Mutating a Minibinder Against a Corynebacterium DUF4192 Family Protein

The target, a DUF4192 family protein or one domain of it: MATTIISNRENYLDRIARREFAPSKSNQIALSVLAESVEHPLIRDLYFDRTPNEYEQRAWINVADLAESNYATANAWCLAAFHSTNEQDITYCTHKALEADPTHKLAGQFLDAINLGLADRFQQAAAKGGHKAREIHESKTELLTIER

The starting 83-residue minibinder: MSDRRDRIARMSPDEKAELRFYWQILLDLGDTAYEEGSEESFELVEKAYDMLSDHEKKKLRKFLKKNYKGDSFKEFLDSDDDD

Predicted complex (target, then binder):
């Protein structure tokens, strides 16, 4: 169940990265699904196991408009910051995250990294953290499947 | 005896994931930058650690001692071992 849900969301992101989802109202369903999913750090963290991509950055900005909580909005802005390809965009998206949720841990961490000149390395570290989160998730999913 | 205190103090899976991700990013930055001689990563890790509550520090330290293999921040992590 959770593995299938995660795979479906990543298929949306992969299609966006290949420009198979044109900006349109038909993409609203995919964006709404992504917006709900970033309420949960267990799922949000997996979205960092990707390569920065400008089309995914735009998608996460649109997700931020659809997110229902300040926390989910800030998560979407952090993913937009992660997918940004220049420091101006990284800084802008990070400030938007903190504007939505001033107490957001990841956004605060991103801002501290920016202020210390570590923005690019933070993006790389976030991608590695996402990969680690996927390893942990897949280990737990396999264990539960075996024991059922 | 441990069941009620564990339930009251226990973090949810989402809370654990957020704390784990928060700290893993900083430790990865620290290991890379420390090998390259950057003191900014030390400052980043220290600032992030000081922003955590005492409860979060305790949970994070136990998690990272089991899972963190780098030496760059070992003294920092060990300094909070007693609390």
């Amino acid at each position: 169940m959770a593995t299938t849900i995660i795979s479906n969301r990543e298929n949306y992101l992969d299609r966006i990265a290949r420009r198979e989802f044109a900006p349109s109202k038909s993409n609203q369903i995919a964006l709404s699904v992504l917006a709900e999913s970033v309420e949960h750090p267990l799922i949000r963290d997996l979205y960092f196991d990707r390569t920065p991509n400008e089309y995914e950055q735009r998608a996460w900005i649109n997700v931020a408009d659809l997110a229902e909580s300040n926390y989910a909005t800030a998560n979407a802005w952090c993913l937009a910051a992660f997918h940004s390809t220049n420091e101006q965009d990284i800084t802008y998206c990070t400030h938007k995250a903190l504007e939505a949720d001033p107490t957001h841990k990841l956004a605060g961490q991103f801002l501290d990294a920016i202020n210390l000149g570590l923005a690019d390395r933070f993006q790389q570290a976030a991608a590695k953290g996402g990969h680690k989160a996927r390893e942990i998730h897949e280990s737990k999913t396999e264990l539960l499947t075996i024991e059922r | 005896m441990s069941d009620r205190r564990d339930r009251i103090a226990r973090m949810s899976p989402d809370e654990k994931a957020e704390l784990r991700f928060y700290w893993q990013i900083l430790l990865d930055l620290g290991d890379t930058a420390y090998e390259e001689g950057s003191e900014e990563s030390f400052e980043l890790v220290e600032k992030a650690y000081d922003m955590l509550s005492d409860h979060e520090k305790k949970k994070l330290r136990k998690f990272l001692k089991k899972n963190y293999k780098g030496d760059s921040f070992k003294e920092f992590l060990d300094s909070d071992d007693d609390d």

The site was mostly helical. The binder's second helix ran from target H40 and P41, past F48 and L106, to R121 and A125, while its third helix lay against target L116 and L118. All complexes were modeled, so every binding outcome is a prediction rather than a measurement. Each design was made from the working design, the best so far, and compared with it.

The first design, D14→L + E18→Y, was a much poorer predicted binder. In the second helix, D14 had hydrogen-bonded to target H40 and the backbone of L42, and E18 to target Y71. Leucine cannot make such bonds, and tyrosine is bulkier than glutamate, but the variant could not be placed reliably enough to show what went wrong.

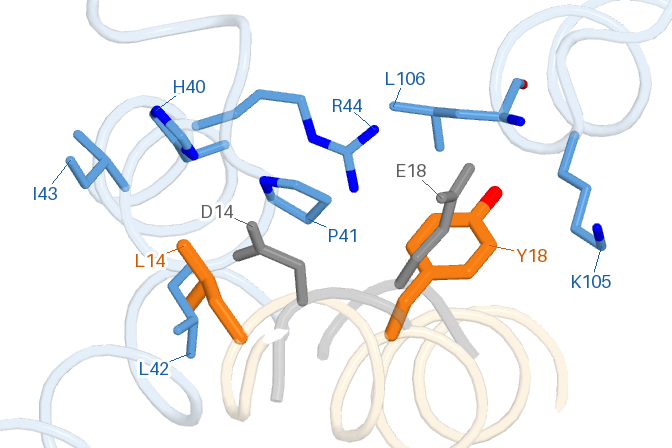
D14→L + E18→Y overlaid on the earlier pose near target H40, P41 and L42, with old side chains gray, new ones orange and target residues blue. Only one of the repeated predictions is pictured each time, with dashes for its possible hydrogen bonds; the description keeps to bonds found in a majority of the models.

D14→E + E36→Q was predicted to weaken binding greatly. The longer E14 touched target P41 but lost both hydrogen bonds, suggesting that reach mattered as well as charge. Farther along the helix, neutral Q36 gave up a salt bridge with target R121 and only grazed it.

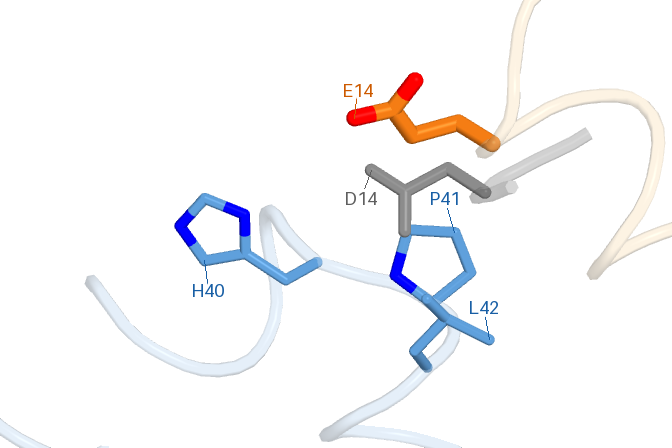
D14→E beside target H40, P41 and L42.

With F21→V + E56→Q, predicted binding fell sharply, and no dependable pose emerged. The F21 ring had sat among target D45, F48, L106, A126 and G129, a space valine would probably underfill. Glutamine also removed the charge with which E56, in the fourth helix, had paired with target K105.

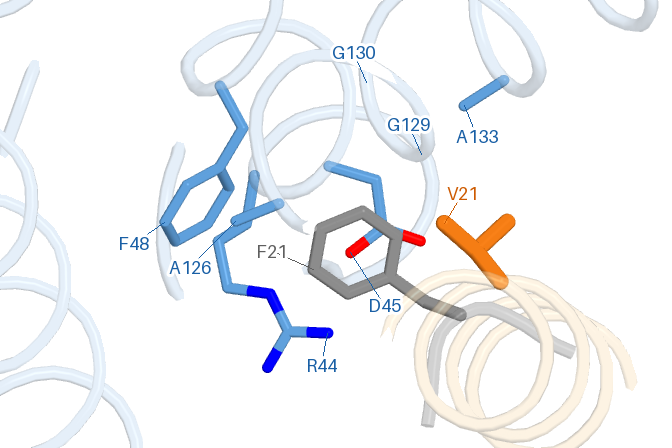
F21→V overlaid on the earlier pose near target D45, F48, A126 and G129.

F21→K + S38→W also gave a far poorer predicted binder, with an uncertain placement. Lysine put a charge where the ring had enjoyed largely nonpolar surroundings, a plausible cost. Loop residue S38 had made no lasting target contact, and the effect of tryptophan there was unknown.

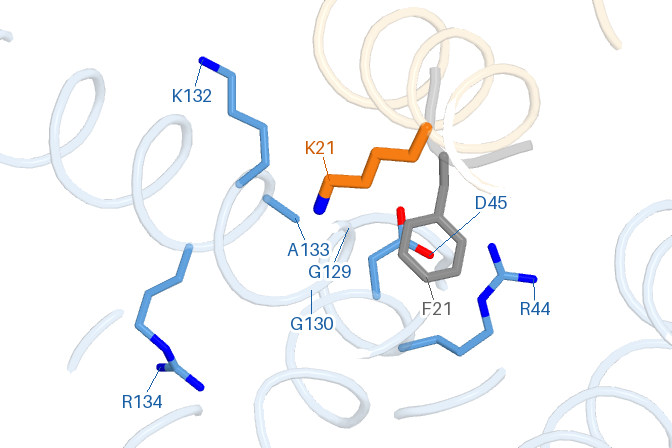
F21→K overlaid on the earlier pose near target R44, D45 and G129.

E36→Q + E43→D was predicted to weaken binding severely and yielded no trustworthy pose. Position 36 again lost the charge that paired with target R121, while the third-helix side chain that had rested on target L116 was shortened. Either mutation could have been responsible.

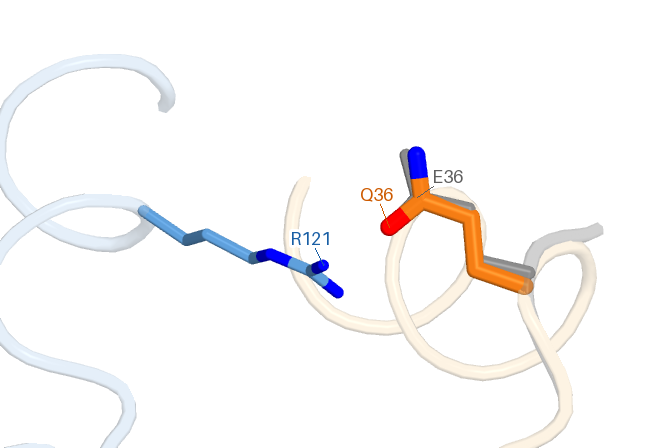
E36→Q overlaid on the earlier pose beside target R121.

Y22→R + E36→Q was a poorer predicted binder. In the second helix, R22 kept tyrosine's contacts with target K105 and Q109 and added L106, but brought its positive charge close to that of K105. Q36 made no lasting contact, and the salt bridge from binder E56 to target K105 disappeared. A new one from binder K47 to target D112 apparently did not compensate.

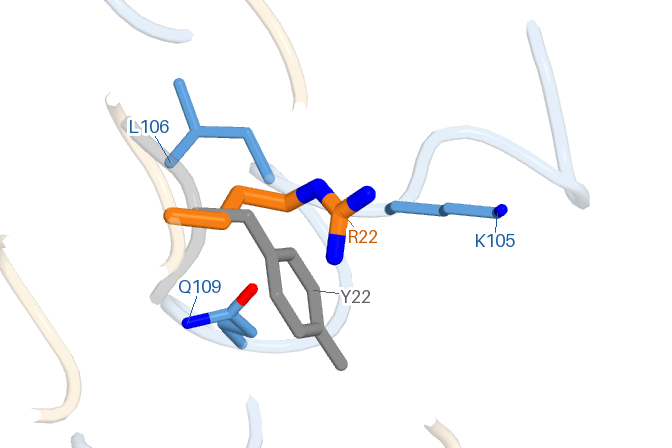
Y22→R beside target K105, L106 and Q109.

For F21→E + E43→L, the prediction was much weaker binding, without a credible pose. Glutamate replaced the ring with a negative charge near target D45, which seemed a greater liability than leucine beside target L116. Valine, lysine and glutamate at 21 had all accompanied large losses, although never as single mutations.

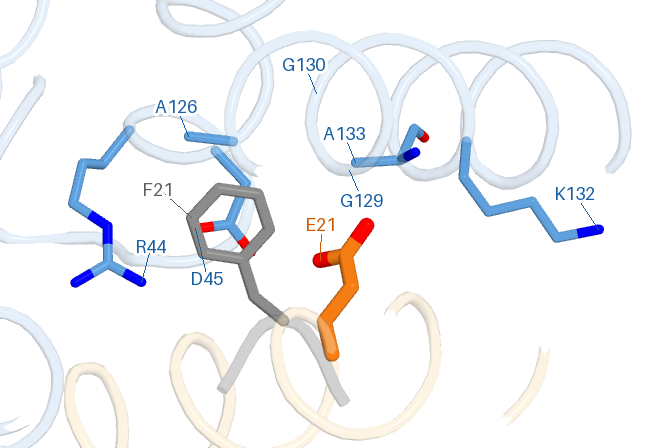
F21→E overlaid on the earlier pose near target D45, A126 and G129.

Y22→R + T32→I was predicted to strengthen binding and became the working design. R22 lay against target K105 and Q109, as tyrosine had. In the same helix, T32 had made no lasting contact, whereas I32 packed against target R121, as E36 now did too. Isoleucine plausibly suited the hydrocarbon stem of that arginine. The gain came despite the loss of binder E18's hydrogen bond to target Y71 and E56's salt bridge to target K105. Since Y22→R had featured in both a loss and a gain, its partner mutation evidently mattered, though its own contribution remained unclear.

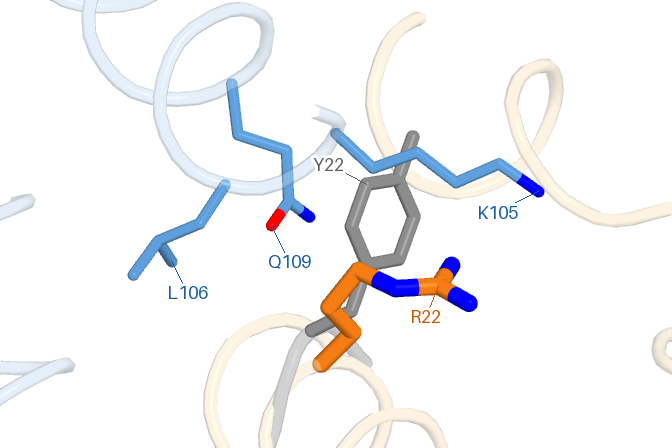
Y22→R and the neighboring target residues K105, L106 and Q109.

Q24→D + F63→Y left predicted binding about the same, and neither mutation was kept. The shorter D24, in the second helix, still touched target K132 but no longer reached G129. Position 63, in the fourth helix, stayed clear of the target with either ring.

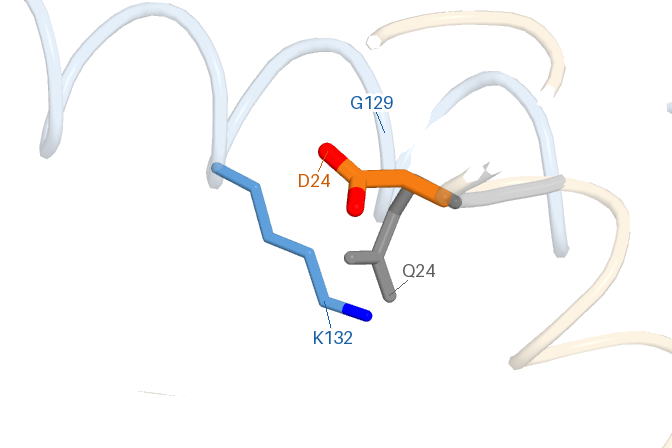
Q24→D beside target G129 and K132.

M51→K + F63→Y made a much poorer predicted binder. In the third helix, M51 had packed against target G108 and Q109, while K51 held no lasting contact. Binder R20 also left target I136, although R22 gained a hydrogen bond to target Q109. Because F63→Y had just been tolerated in another pairing, replacing the nonpolar methionine with a charge was the likelier cause.

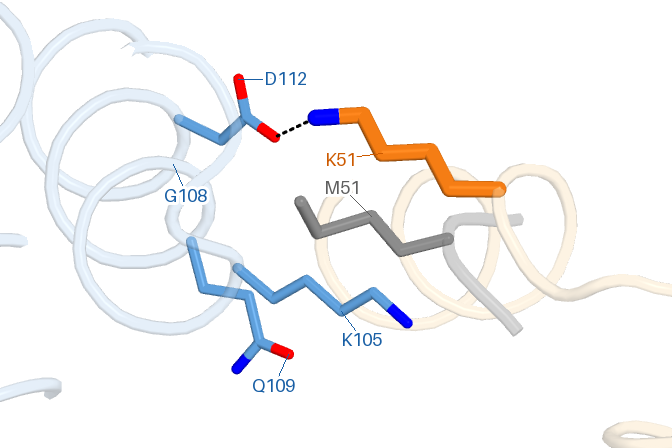
M51→K near target K105, G108, Q109 and D112.

E36→M + K59→F was predicted to weaken binding greatly, and the binder shifted on the target. M36 touched target L118 instead of pairing with R121. In the fourth helix, K59 had contacted target I146 and hydrogen-bonded to the backbone of E147, and F59 did neither. Both mutations thus traded polar interactions for hydrophobic side chains.

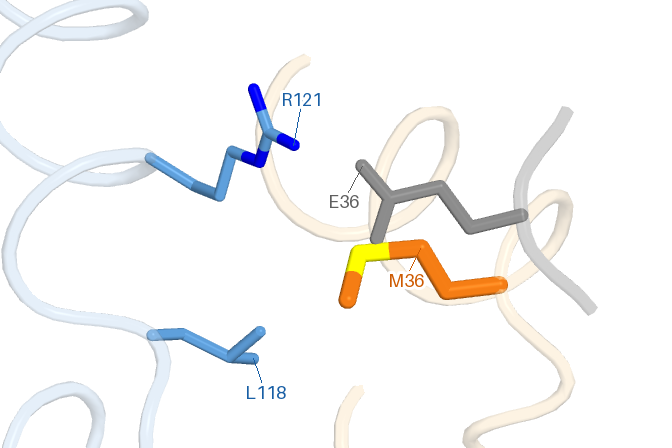
E36→M beside target L118 and R121.

R20→M + E40→K made little difference to predicted binding and was not carried forward. M20, in the second helix, lost arginine's contact with target I136. In the third helix, K40 settled against target L116, which glutamate had only brushed. Either both contacts were minor or the changes offset each other.

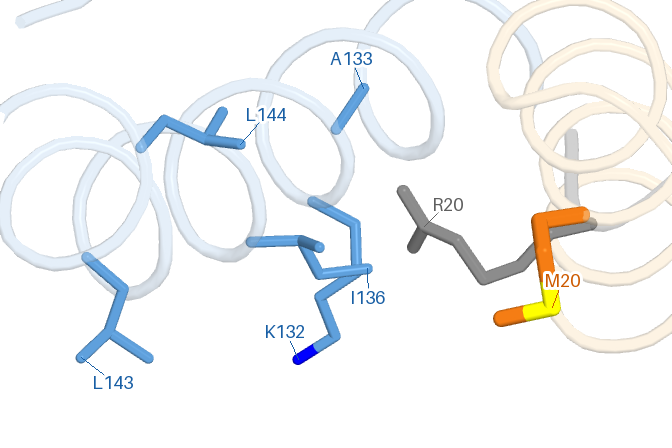
R20→M near target K132, A133 and I136.

E18→M + E36→D proved a far poorer predicted binder. M18 still touched target P41, and D36 kept the salt bridge to target R121 but no longer packed against it. Meanwhile, binder D14 lost its packing on target H40 and P41 and its hydrogen bond to the L42 backbone. Keeping the charge at 36 was therefore insufficient in this pairing, perhaps because the other end of the helix had loosened.

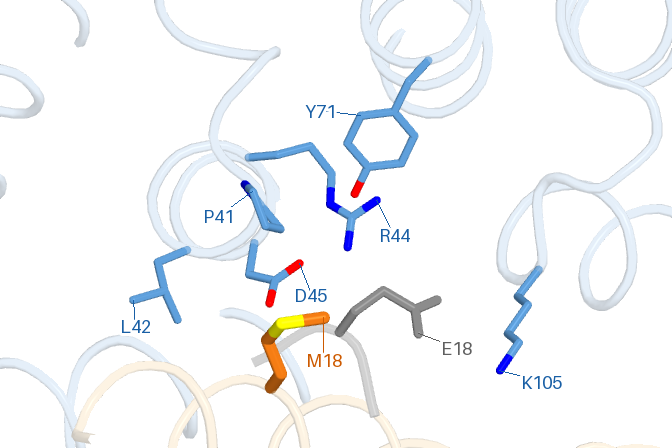
E18→M near target P41, R44 and Y71.

Under P13→D + R22→W, predicted binding dropped steeply, leaving no reliable pose. P13, early in the second helix, had only skimmed target L42, but proline may have helped shape the backbone beside D14. Tryptophan may have been too broad for the space by target K105 and Q109, which had accepted tyrosine and arginine. Neither explanation could be confirmed.

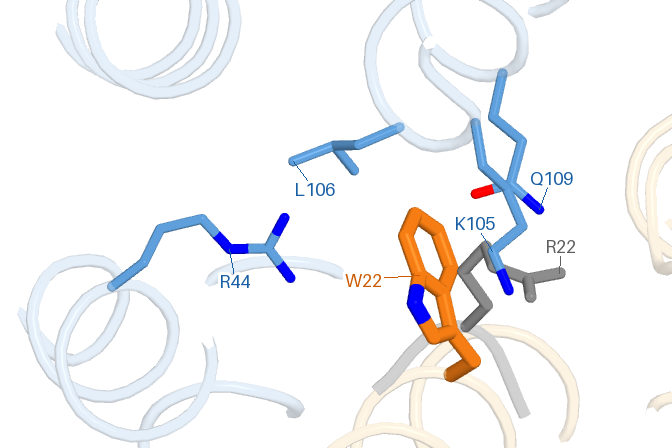
R22→W overlaid on the earlier pose near target K105, L106 and Q109.

Q24→D + D28→S was a better predicted binder and became the working design, retaining R22 and I32. D24 again touched target K132 and lost G129. One helical turn away, S28 contacted target A125 and K128, just as aspartate had, so the contacts did not explain the gain. The earlier neutral result involving Q24→D pointed toward serine or the combination, which avoided placing two aspartates close together.

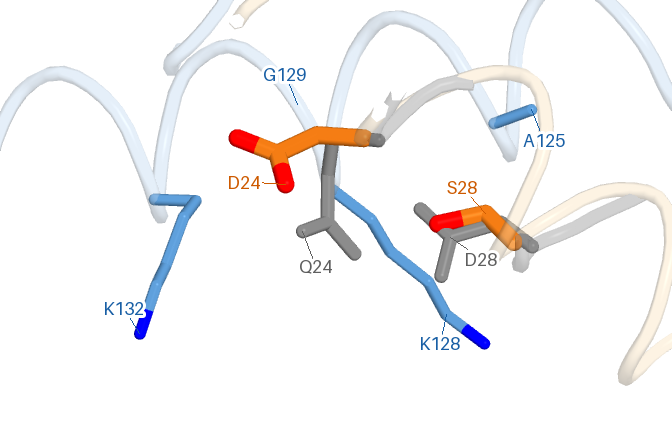
Q24→D + D28→S beside target A125, K128, G129 and K132.

S41→E + M51→K was predicted to weaken binding greatly. In the third helix, E41 packed against target L118, which serine had scarcely reached, and formed a salt bridge with R121. K51 formed another with target D112 but lost methionine's packing against K105, G108 and Q109. As in the earlier M51→K design, lost packing was a plausible cause, and the new charge pairs did not rescue the result.

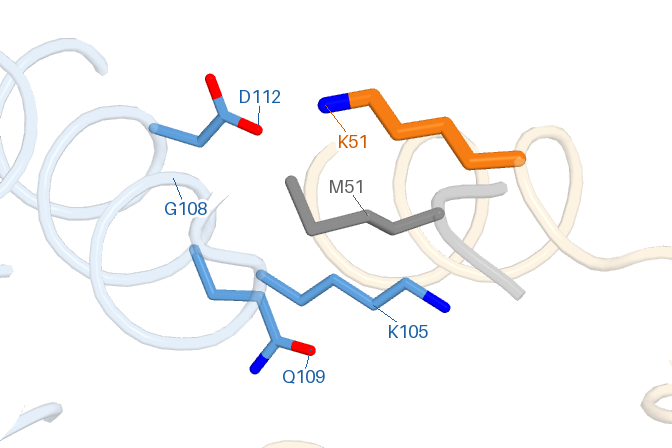
M51→K with target K105, G108, Q109 and D112.

The best design overall carried Y22→R + Q24→D + D28→S + T32→I. It was a much better predicted binder than the start, with a confidently modeled interface.

Its sequence was: MSDRRDRIARMSPDEKAELRFRWDILLSLGDIAYEEGSEESFELVEKAYDMLSDHEKKKLRKFLKKNYKGDSFKEFLDSDDDD

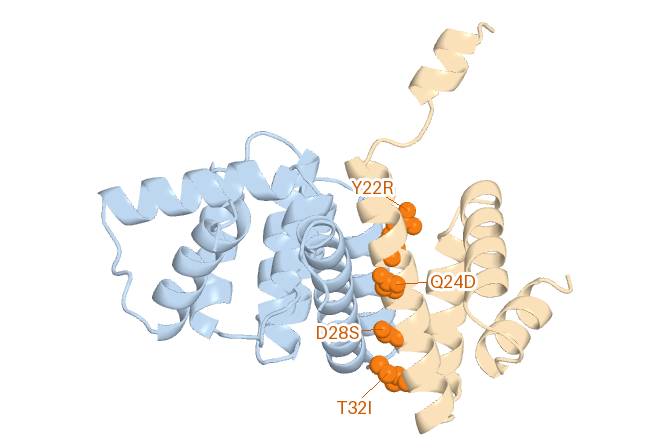
The final complex, with the target pale blue, the binder pale orange and the side chains that differ from the start as orange spheres.

The predictions favored nonpolar packing between polar anchors, though paired mutations left each position's share uncertain. At the center, the binder's aromatic F21 sat among target F48, L106 and A126, while its I25 and L29 covered target F122 and A125. Binder L44 met target A113, L116 and L118, and the flexible, uncharged M51 lay against target G108 and Q109. Of these, only 21 and 51 were varied.

At one end, the favored anchor was the short, acidic D14, hydrogen-bonded to target H40 and the L42 backbone. At the other, E36 supplied both charge and reach to target R121, with the hydrophobic I32 alongside. Arginine at 22, aspartate at 24 and a small serine at 28 fitted the better predicted binders, while 20, 40 and 63 appeared tolerant. The predictions argued against small or charged residues at 21, lysine at 51, replacing D14 or E36, and giving up packing for extra salt bridges.